Client: The surface my nanobody covers is mostly helical, with a short loop at one edge, on a PIN domain-containing protein from Bacillota. These are the two starting sequences.
Target: MKIMIDTNLVLDLLLKRKPFDEAAYKIFKLSEEEKIEAFIASFAITDIYYFLRKELSHEICIEAINTLMEIAKPVSIAKKDIEKALRFSEFNDLEDALQLQCAKKIKADYIVTRDERFLKLTNKAITPDEFLKLYEK
Starting nanobody: QVQLQESGGGLVQPGGSLRLSCAASGDVDNLQNVGWYRQSPGKQRELVATILSSEVALHVYSVKGRFTISRENAKNAWYLQMNSLKPEDTGVYYCHALDRAGRNSWGQGTQVTVSS

Modelled complex:
Amino acid sequence: MKIMIDTNLVLDLLLKRKPFDEAAYKIFKLSEEEKIEAFIASFAITDIYYFLRKELSHEICIEAINTLMEIAKPVSIAKKDIEKALRFSEFNDLEDALQLQCAKKIKADYIVTRDERFLKLTNKAITPDEFLKLYEK
Amino acid sequence: QVQLQESGGGLVQPGGSLRLSCAASGDVDNLQNVGWYRQSPGKQRELVATILSSEVALHVYSVKGRFTISRENAKNAWYLQMNSLKPEDTGVYYCHALDRAGRNSWGQGTQVTVSS
């Protein structure tokens, strides 16, 4: 099973953002145990660093990202991916379009996100809590 | 403000083990993260391991699989279990805490020497 994750799921875990941290922990545990494959857009790494740096030193942020790379797989963005993202008819946010293209590229079963816009944008989008309920059936 | 005291350093042969302890006192309820740094002769102090407020433990690549950081909140203490020690691990080890106001606190350091 392949899932696409976003910046917020990582921050929910690392910064213990209540009430979302427990679901994030469980999902990353499944990926660490190789029961699912978690994927993240490569450009989300800079967003993660930006938010972590607000509370943590550069050195600690780097080690957090190194640890993340052990349990999540980055998805590259090539010219073709950008061209496809720019053609989406409901295009109103380039970052969302690029994340959707990443999910399509890896043939993700789900996009795990709390983002209301994404949940309305595609039927592949699912909240962390709903994903865990689905997985545990 | 937080006060930190290390213990557990010493001389050990390559392949040996040591356990470092850090005891914290004072304003211990406002800590954001806690950890261990080390300083080898002629080098700058570097991160070894830290525990975030989320209780996520992070270890630098050079010590992964050999060192384990842990925290005992009831005792306001954290530990560094160091296994499979190498001469490159020789240095002064400092416990560290960062509080929510952004203030860093350091212990005085404990010497770890790995030699045959």
């Amino acid at each position: 099973m392949k899932i696409m994750i976003d910046t917020n799921l990582v921050l929910d875990l690392l910064l213990k953002r209540k009430p979302f941290d427990e679901a994030a922990y469980k999902i990353f545990k499944l990926s660490e145990e190789e029961k699912i494959e978690a994927f993240i857009a490569s450009f989300a790494i800079t967003d993660i660093y930006y938010f972590l740096r607000k509370e943590l030193s550069h050195e600690i942020c780097i080690e957090a990202i190194n640890t993340l790379m052990e349990i999540a797989k980055p998805v590259s963005i090539a010219k073709k991916d950008i061209e496809k993202a720019l053609r989406f008819s409901e295009f109103n946010d380039l970052e969302d379009a690029l994340q959707l293209q990443c999910a399509k590229k890896i043939k993700a079963d789900y996009i795990v996100t709390r983002d209301e816009r994404f949940l309305k944008l595609t039927n592949k989008a699912i909240t962390p809590d709903e994903f865990l309920k689905l997985y545990e059936k | 403000q937080v006060q930190l005291q290390e213990s557990g350093g010493g001389l050990v042969q390559p392949g040996g083990s040591l356990r470092l302890s850090c005891a914290a006192s004072g304003d211990v309820d406002n800590l954001q993260n806690v950890g261990w740094y080390r300083q080898s002769p002629g080098k700058q102090r570097e991160l070894v391991a830290t525990i975030l407020s989320s209780e996520v433990a992070l270890h630098v690549y050079s010590v992964k699989g050999r060192f384990t950081i842990s925290r005992e909140n009831a005792k306001n203490a954290w530990y560094l279990q160091m296994n499979s020690l190498k001469p490159e691990d020789t240095g002064v080890y400092y416990c560290h805490a960062l509080d929510r106001a952004g203030r860093n606190s350091w212990g005085q350091g404990t010497q770890v020497t790995v030699s045959s």
What does the binder touch there?

Consultant: Its CDR2 does most of the work. Leu52 rests on target Leu56, Thr50 on Ile60, Val56 on Leu13 and Leu14, and Leu58 on Glu63, Ala64 and Thr67. Ser54 hydrogen-bonds to the backbone of Leu14 and touches that residue too. In CDR1, Gln32 hydrogen-bonds to Glu55. From the framework, Leu47 covers Glu59 and Ile60 and gives a backbone hydrogen bond to Glu59, Val60 meets Glu63, and Lys64 forms a salt bridge with Glu70. So the surface is greasy in the middle, with acids around it. Structures and outcomes here are all computed; no experiment has checked any of them.

Client: Step 1 makes three changes in CDR2: alanine in place of Thr50, phenylalanine in place of Leu58 and aspartate in place of His59. How does the binder compare with the best design so far?

Consultant: It is predicted to bind far worse, so the start stays the best design so far. Thr50 and Leu58 had their contacts with the helices, while His59 only grazed Glu63. None of the three replacements gets a reliable position. One likely problem is aspartate's negative charge near Glu63, but the changes came together, so the blame can't be divided.

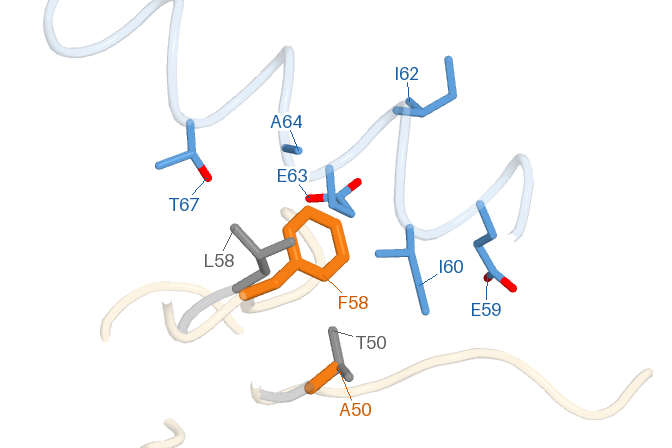
Phenylalanine in place of Leu58 and alanine in place of Thr50, near target Ile60, Glu63, Ala64 and Thr67; old side chains gray, new ones orange, target residues blue. Here and below, any dashes link polar atoms that lie close in one sampled model; the discussion ignores those that don't recur across predictions.

Client: Step 2 puts tyrosine in place of Ser54 and tryptophan in place of Val56, both in CDR2. Would swapping the best design so far for this variant improve our hit?

Consultant: No, the predictions call it a setback, and the start is kept. Ser54 had its hydrogen bond to Leu14's backbone, and Val56 lay against Leu13 and Leu14. Where the new side chains would go is unclear. Both are much larger than what they replace, so crowding is a reasonable inference.

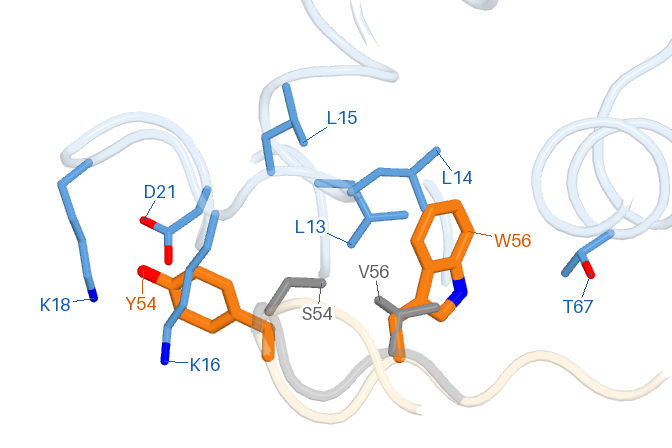
Tyrosine in place of Ser54 and tryptophan in place of Val56, near target Leu13, Leu14, Leu15 and Lys16.

Client: Step 3 stays in CDR2: glutamine in place of Leu52, tryptophan in place of Glu55 and serine in place of Leu58. Does this reduce how well the binder holds onto the target?

Consultant: Yes, the predicted hold is greatly reduced, and the variant is dropped. Leu52 touched Leu56, and Leu58 covered Glu63, Ala64 and Thr67; the binder's Glu55 had no lasting contact. The modelled contacts of the new residues can't be trusted. Two greasy side chains became polar, which probably suits this surface poorly.

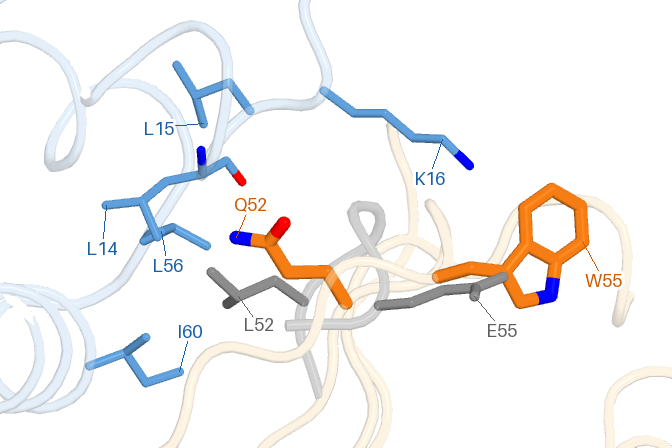
Glutamine in place of Leu52 and tryptophan in place of Glu55, near target Leu14, Leu15, Leu56 and Ile60.

Client: Step 4 pairs serine in place of Asn33, in CDR1, with tyrosine in place of Ser54. Summarise the binding consequence.

Consultant: Reduced binding, by prediction; the start still leads. Asn33 made only faint contact with Leu56 and Ile60, whereas Ser54 held Leu14's backbone. Neither new side chain is placed dependably. Tyrosine's bulk at 54 is again a plausible cause, though this pair doesn't isolate it.

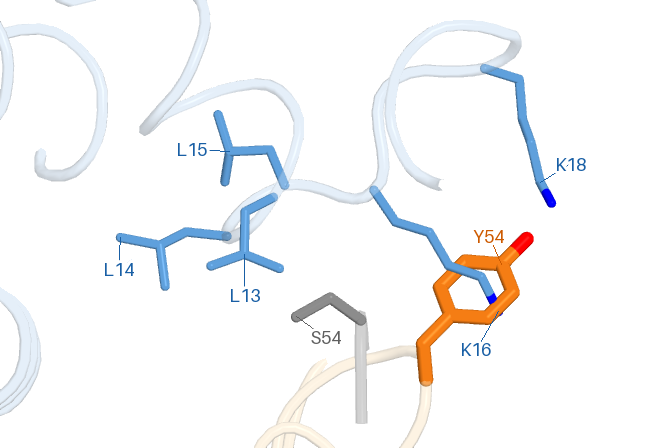
Tyrosine in place of Ser54, near target Leu13, Leu14, Leu15 and Lys16.

Client: Step 5 is milder on paper: valine in place of Leu52 and threonine in place of Ser54. Is this a stronger binder than the best design so far, or a weaker one?

Consultant: A much weaker one, according to the predictions, so it isn't carried forward. Leu52's contact with Leu56 and Ser54's hold on Leu14 are both in doubt. Valine is shorter than leucine and may reach less, but the contacts don't explain so large a loss.

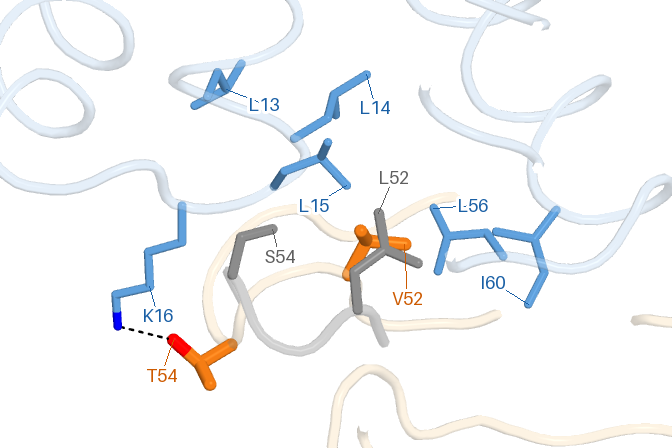
Valine in place of Leu52 and threonine in place of Ser54, near target Leu14, Leu15, Leu56 and Ile60.

Client: Step 6 moves to other loops: leucine in place of Gln32 in CDR1 and histidine in place of Gly102 in CDR3. Does it hurt binding?

Consultant: No, it is predicted to help, and this variant becomes the best design so far. Gln32's hydrogen bond to Glu55 is gone; Leu32 only brushes Glu55 and Leu56. His102 lightly meets Lys54 and Glu55, where glycine had no lasting contact. Histidine can carry positive charge, which may suit Glu55, but contacts this thin don't really explain the gain.

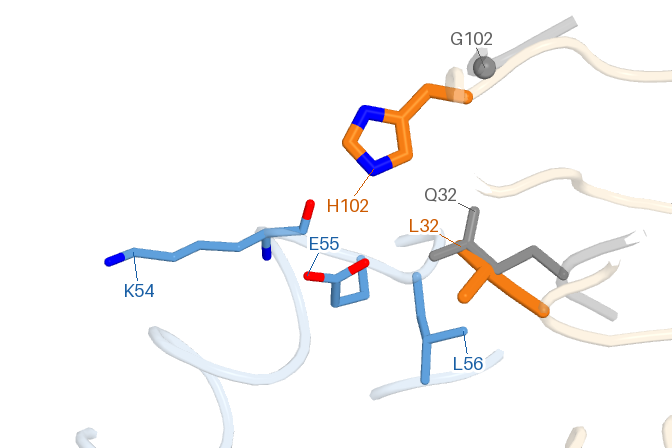
Leucine in place of Gln32 and histidine in place of Gly102, near target Lys54, Glu55 and Leu56.

Client: Step 7 puts tyrosine in place of Leu52 and tyrosine in place of His102. How does the binder compare with the best design so far?

Consultant: It is expected to bind far worse, and the step 6 design stays. Leu52 was resting on Leu56, and His102 was lightly touching Lys54 and Glu55. Neither tyrosine gets a trustworthy position. At 52, a bulky ring with a polar group may be a poor substitute for leucine, but the changes aren't separated.

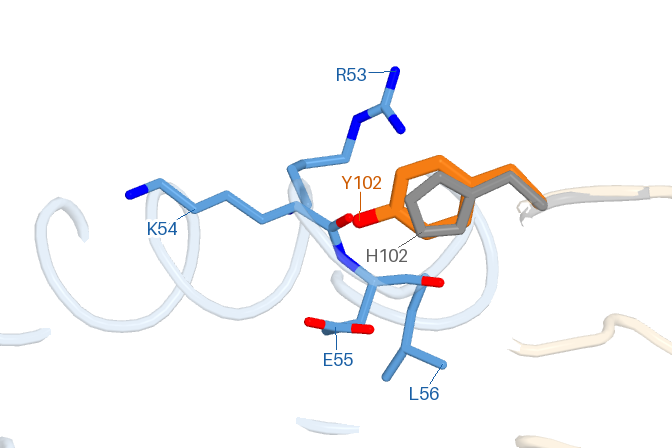
Tyrosine in place of His102, near target Lys54, Glu55 and Leu56.

Client: Step 8 touches all three CDRs: histidine in place of Leu31, leucine in place of Ser54 and glutamine in place of Leu98. Would swapping the best design so far for this variant improve our hit?

Consultant: Yes, a predicted improvement, and it is carried forward. Gln98 now hydrogen-bonds to Glu55's backbone, which leucine's side chain couldn't do; that may contribute. Leu54 gives up Ser54's bond to Leu14's backbone and its contact with Lys16, and meets Asp21 and Tyr25 instead. Leu52 gains Leu14, Ser53 gains Lys16, and Val56 loses Leu14. Position 31 has no lasting contact before or after. The three changes can't be credited singly.

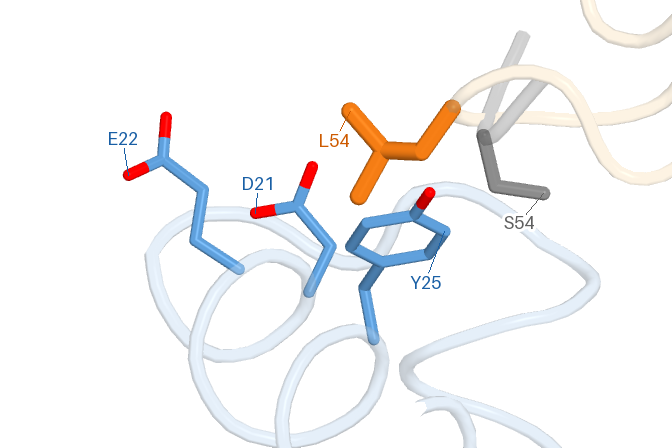
Leucine in place of Ser54, with the old binder laid onto the new pose, near target Asp21, Glu22 and Tyr25.

Client: Step 9 is a single change in CDR2, isoleucine in place of Ser53. Does it reduce how well the binder holds onto the target?

Consultant: Yes, the hold is predicted to drop sharply, so the step 8 design remains the reference. Ser53 sat against Lys16, and the isoleucine can't be placed with confidence. It is bulkier and greasier than serine, but the contacts don't show why the cost is so high.

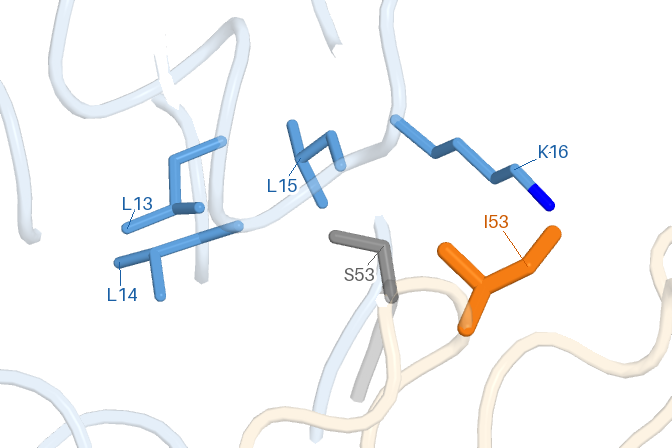
Isoleucine in place of Ser53, near target Leu13, Leu14, Leu15 and Lys16.

Client: Step 10 combines isoleucine in place of Ser53 with arginine in place of Asn30, in CDR1. Summarise the binding consequence.

Consultant: Strongly reduced binding, by prediction, and nothing is carried forward. Asn30 grazed Lys16 and Ser53 rested on it; both contacts become uncertain. Arginine would bring a positive charge towards a lysine, a likely source of repulsion, on top of a change at 53 that already looks costly alone.

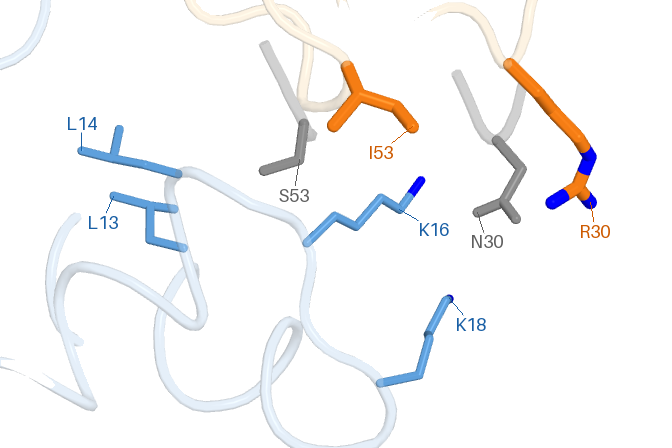
Isoleucine in place of Ser53 and arginine in place of Asn30, near target Leu13, Leu14 and Lys16.

Client: Step 11 has proline in place of Asn30, asparagine in place of Leu52 and tryptophan in place of Leu58. Is it a stronger binder than the best design so far, or a weaker one?

Consultant: Much weaker, the predictions say, and the step 8 design stays. Leu52 was on Leu14, Leu58 was on Glu63, Ala64 and Thr67, and Asn30 just reached Lys16. No replacement settles reliably. Polar asparagine is probably a poor match for Leu14, though the loss belongs to all three together.

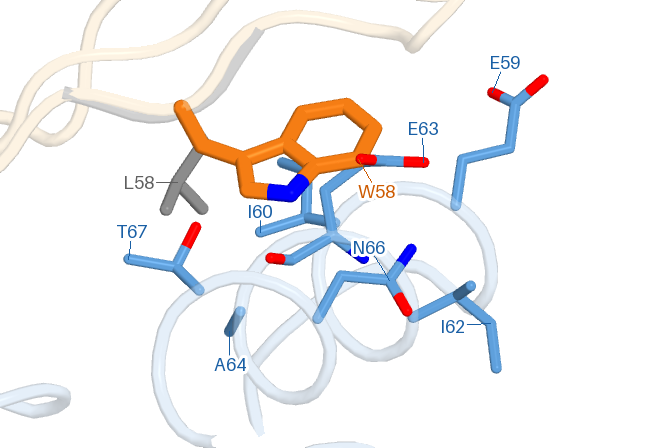
Tryptophan in place of Leu58, near target Ile60, Glu63, Ala64 and Thr67.

Client: Step 12 is aspartate in place of Leu52, alone. Does it hurt binding?

Consultant: Yes, badly, according to the predictions, so it is set aside. Leu52's contact with Leu14 can no longer be relied on. Here the effect belongs to one residue: a charged side chain likely sits badly against a greasy one.

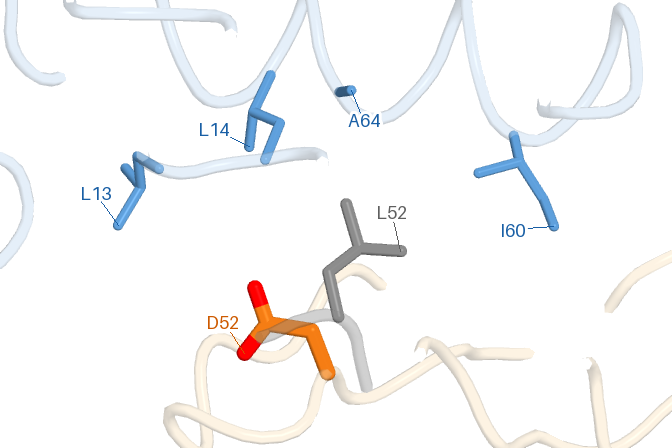
Aspartate in place of Leu52, near target Leu13, Leu14, Ile60 and Ala64.

Client: Step 13 places tyrosine in place of Leu32 and tyrosine in place of Ser53. How does the binder compare with the best design so far?

Consultant: Far worse in predicted binding; the reference doesn't move. Leu32 had slight contact with Glu55 and Leu56, and Ser53 lay on Lys16. The tyrosines' positions are unresolved. Both are larger than the originals, so crowding is possible, at either site or both.

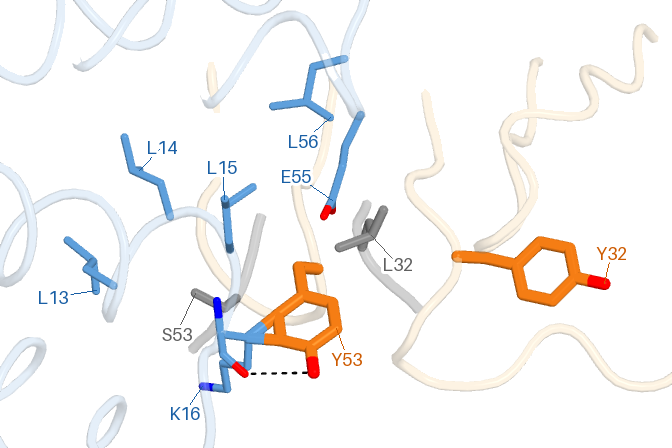
Tyrosine in place of Ser53 and tyrosine in place of Leu32, near target Leu15, Lys16, Glu55 and Leu56.

Client: Step 14 is valine in place of Ser53 with tyrosine in place of Arg100, in CDR3. Would swapping the best design so far for this variant improve our hit?

Consultant: No, a large setback is predicted, and the step 8 design is kept. Arg100 was hydrogen-bonding to Leu15's backbone, and Ser53 was touching Lys16. Neither contact is dependably replaced. Losing arginine's bond may matter, but valine's share is unknown.

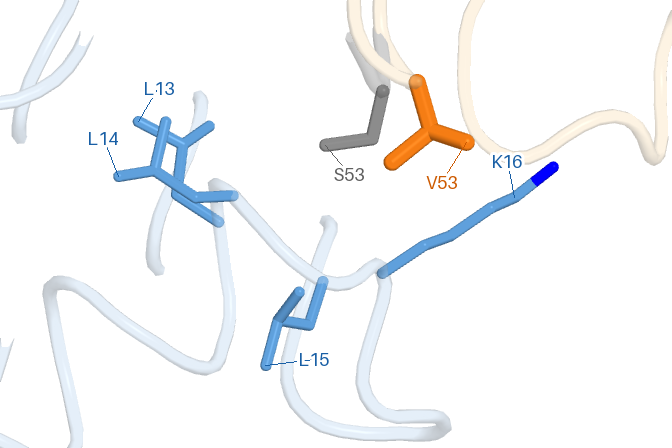
Valine in place of Ser53, near target Leu13, Leu14, Leu15 and Lys16.

Client: Step 15 uses methionine in place of Thr50, alanine in place of Leu54 and isoleucine in place of Arg100. Does this reduce how well the binder holds onto the target?

Consultant: Yes, the modelled hold is much weaker, so the variant is dropped. Thr50 met Ile60, Leu54 met Asp21 and Tyr25, and Arg100 held Leu15's backbone. All three replacements are poorly placed. Isoleucine's side chain can't form arginine's hydrogen bond, one probable loss among several.

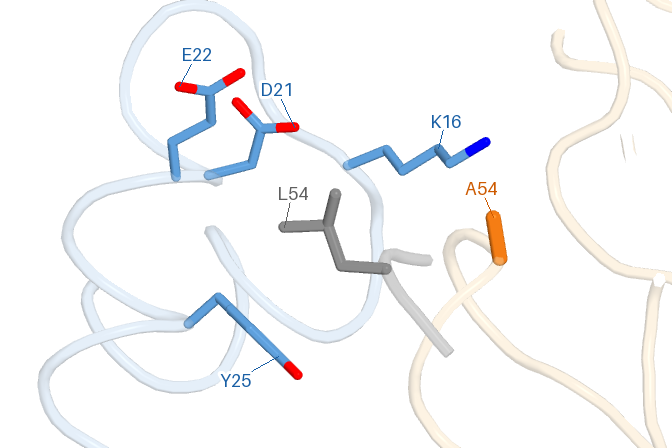
Alanine in place of Leu54, near target Lys16, Asp21, Glu22 and Tyr25.

Client: Step 16 sets glycine in place of Asp29, isoleucine in place of Leu32 and tyrosine in place of Thr50. Summarise the binding consequence.

Consultant: Reduced binding is predicted, and the step 8 design still leads. Tyr50 keeps Thr50's contact with Ile60. Asp29's slight touch on Lys16 and Leu32's on Glu55 and Leu56 disappear. Elsewhere, Leu52 moves from Leu14 to Ile60, Leu54 leaves Asp21, Leu47 gains Glu63, and Ser53 gains a hydrogen bond to Leu14's backbone. With gains and losses mixed, the contacts don't settle the cause.

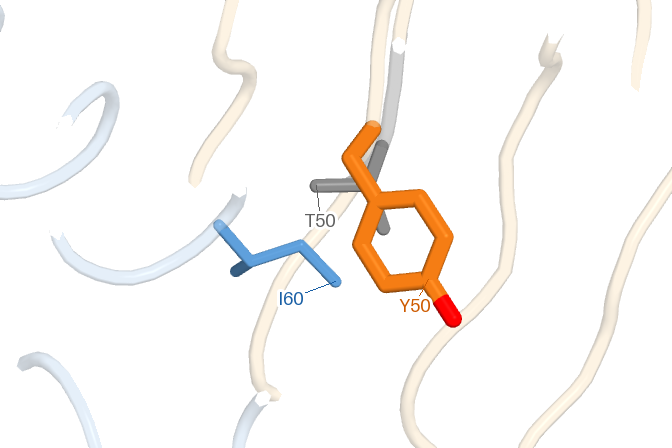
Tyrosine in place of Thr50, near target Ile60.

Client: Step 17 is one change, serine in place of Leu54. Is it a stronger binder than the best design so far, or a weaker one?

Consultant: A stronger one, by prediction, and it becomes the best design so far. Ser54 regains the hydrogen bond to Leu14's backbone and gives up Leu54's contacts with Asp21 and Tyr25. Val56 returns to Leu14, while Leu52 leaves it and Ser53 loosens from Lys16. The small polar side chain probably suits this spot better than a greasy one partly facing an acid.

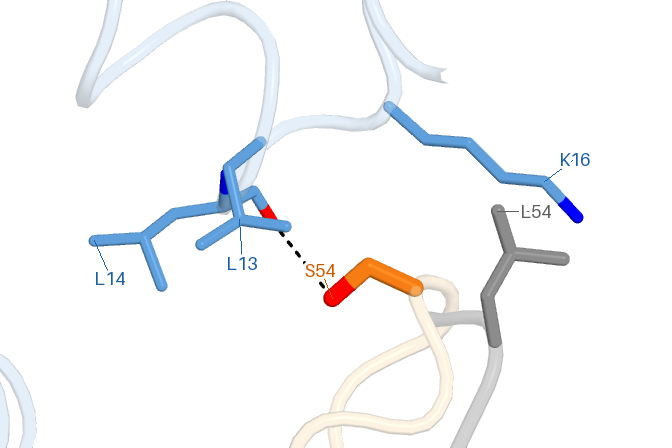
Serine in place of Leu54, with the old binder laid onto the new pose, near target Leu13, Leu14 and Lys16.

Client: Step 18 brings isoleucine in place of Ser53 together with leucine in place of Arg100. Does it hurt binding?

Consultant: No, it is predicted to help, and the variant is carried forward. Ile53 now lies against Leu15 and Lys16, where Ser53 only skimmed Lys16, and Leu52 is back on Leu14. Arg100 had already lost its lasting contact, and Leu100 makes none. Isoleucine fared badly in steps 9 and 10, when residue 54 was leucine; a smaller serine beside it may leave room, but the change at 100 could matter too.

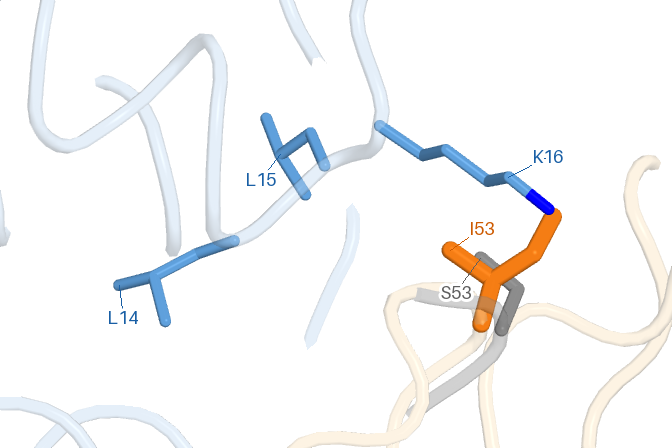
Isoleucine in place of Ser53, near target Leu14, Leu15 and Lys16.

Client: Where does that leave the design?

Consultant: The step 18 variant is the overall best, predicted to bind far better than the start. It differs by His31, Leu32, Ile53, Gln98, Leu100 and His102.
Final nanobody: QVQLQESGGGLVQPGGSLRLSCAASGDVDNHLNVGWYRQSPGKQRELVATILISEVALHVYSVKGRFTISRENAKNAWYLQMNSLKPEDTGVYYCHAQDLAHRNSWGQGTQVTVSS

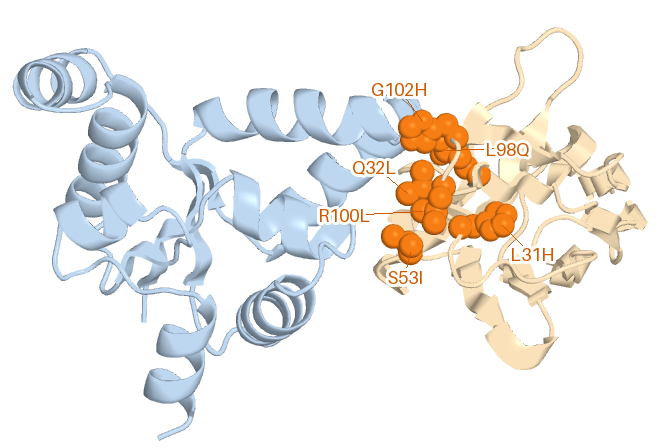
The whole final complex, target pale blue and binder pale orange, with the side chains that differ from the start as orange spheres.

Client: What does this target want from a binder?

Consultant: The predictions favor a greasy CDR2 centre with small, well-placed polar contacts. Keep leucine at 52, against Leu14: aspartate fails there alone, and glutamine, valine, tyrosine and asparagine all sit in losing combinations. Leucine at 58, over Glu63, Ala64 and Thr67, also looks best kept, since phenylalanine, serine and tryptophan appear only in losing sets. The same caution covers Thr50 on Ile60 and Val56 on Leu14.

At 54, favor serine, which bonds to Leu14's backbone; the direct comparison prefers it to leucine, and tyrosine, threonine and alanine appear only in losing combinations. At 53, isoleucine can reach Leu15 and Lys16, but its value depends on the surroundings, so test it with serine at 54.

Around target Glu55, the final model has Leu32 in contact, Gln98 bonding to the backbone, and His102 both touching and hydrogen-bonding. Those changes arrived in groups, so their separate worth is unproven. Leu47, Val60 and Lys64, which pairs with Glu70, were never varied and are sensible to keep. Avoid charge at 52, and be wary of positive charge near Lys16, negative charge near Glu63, and bulky aromatics in CDR2.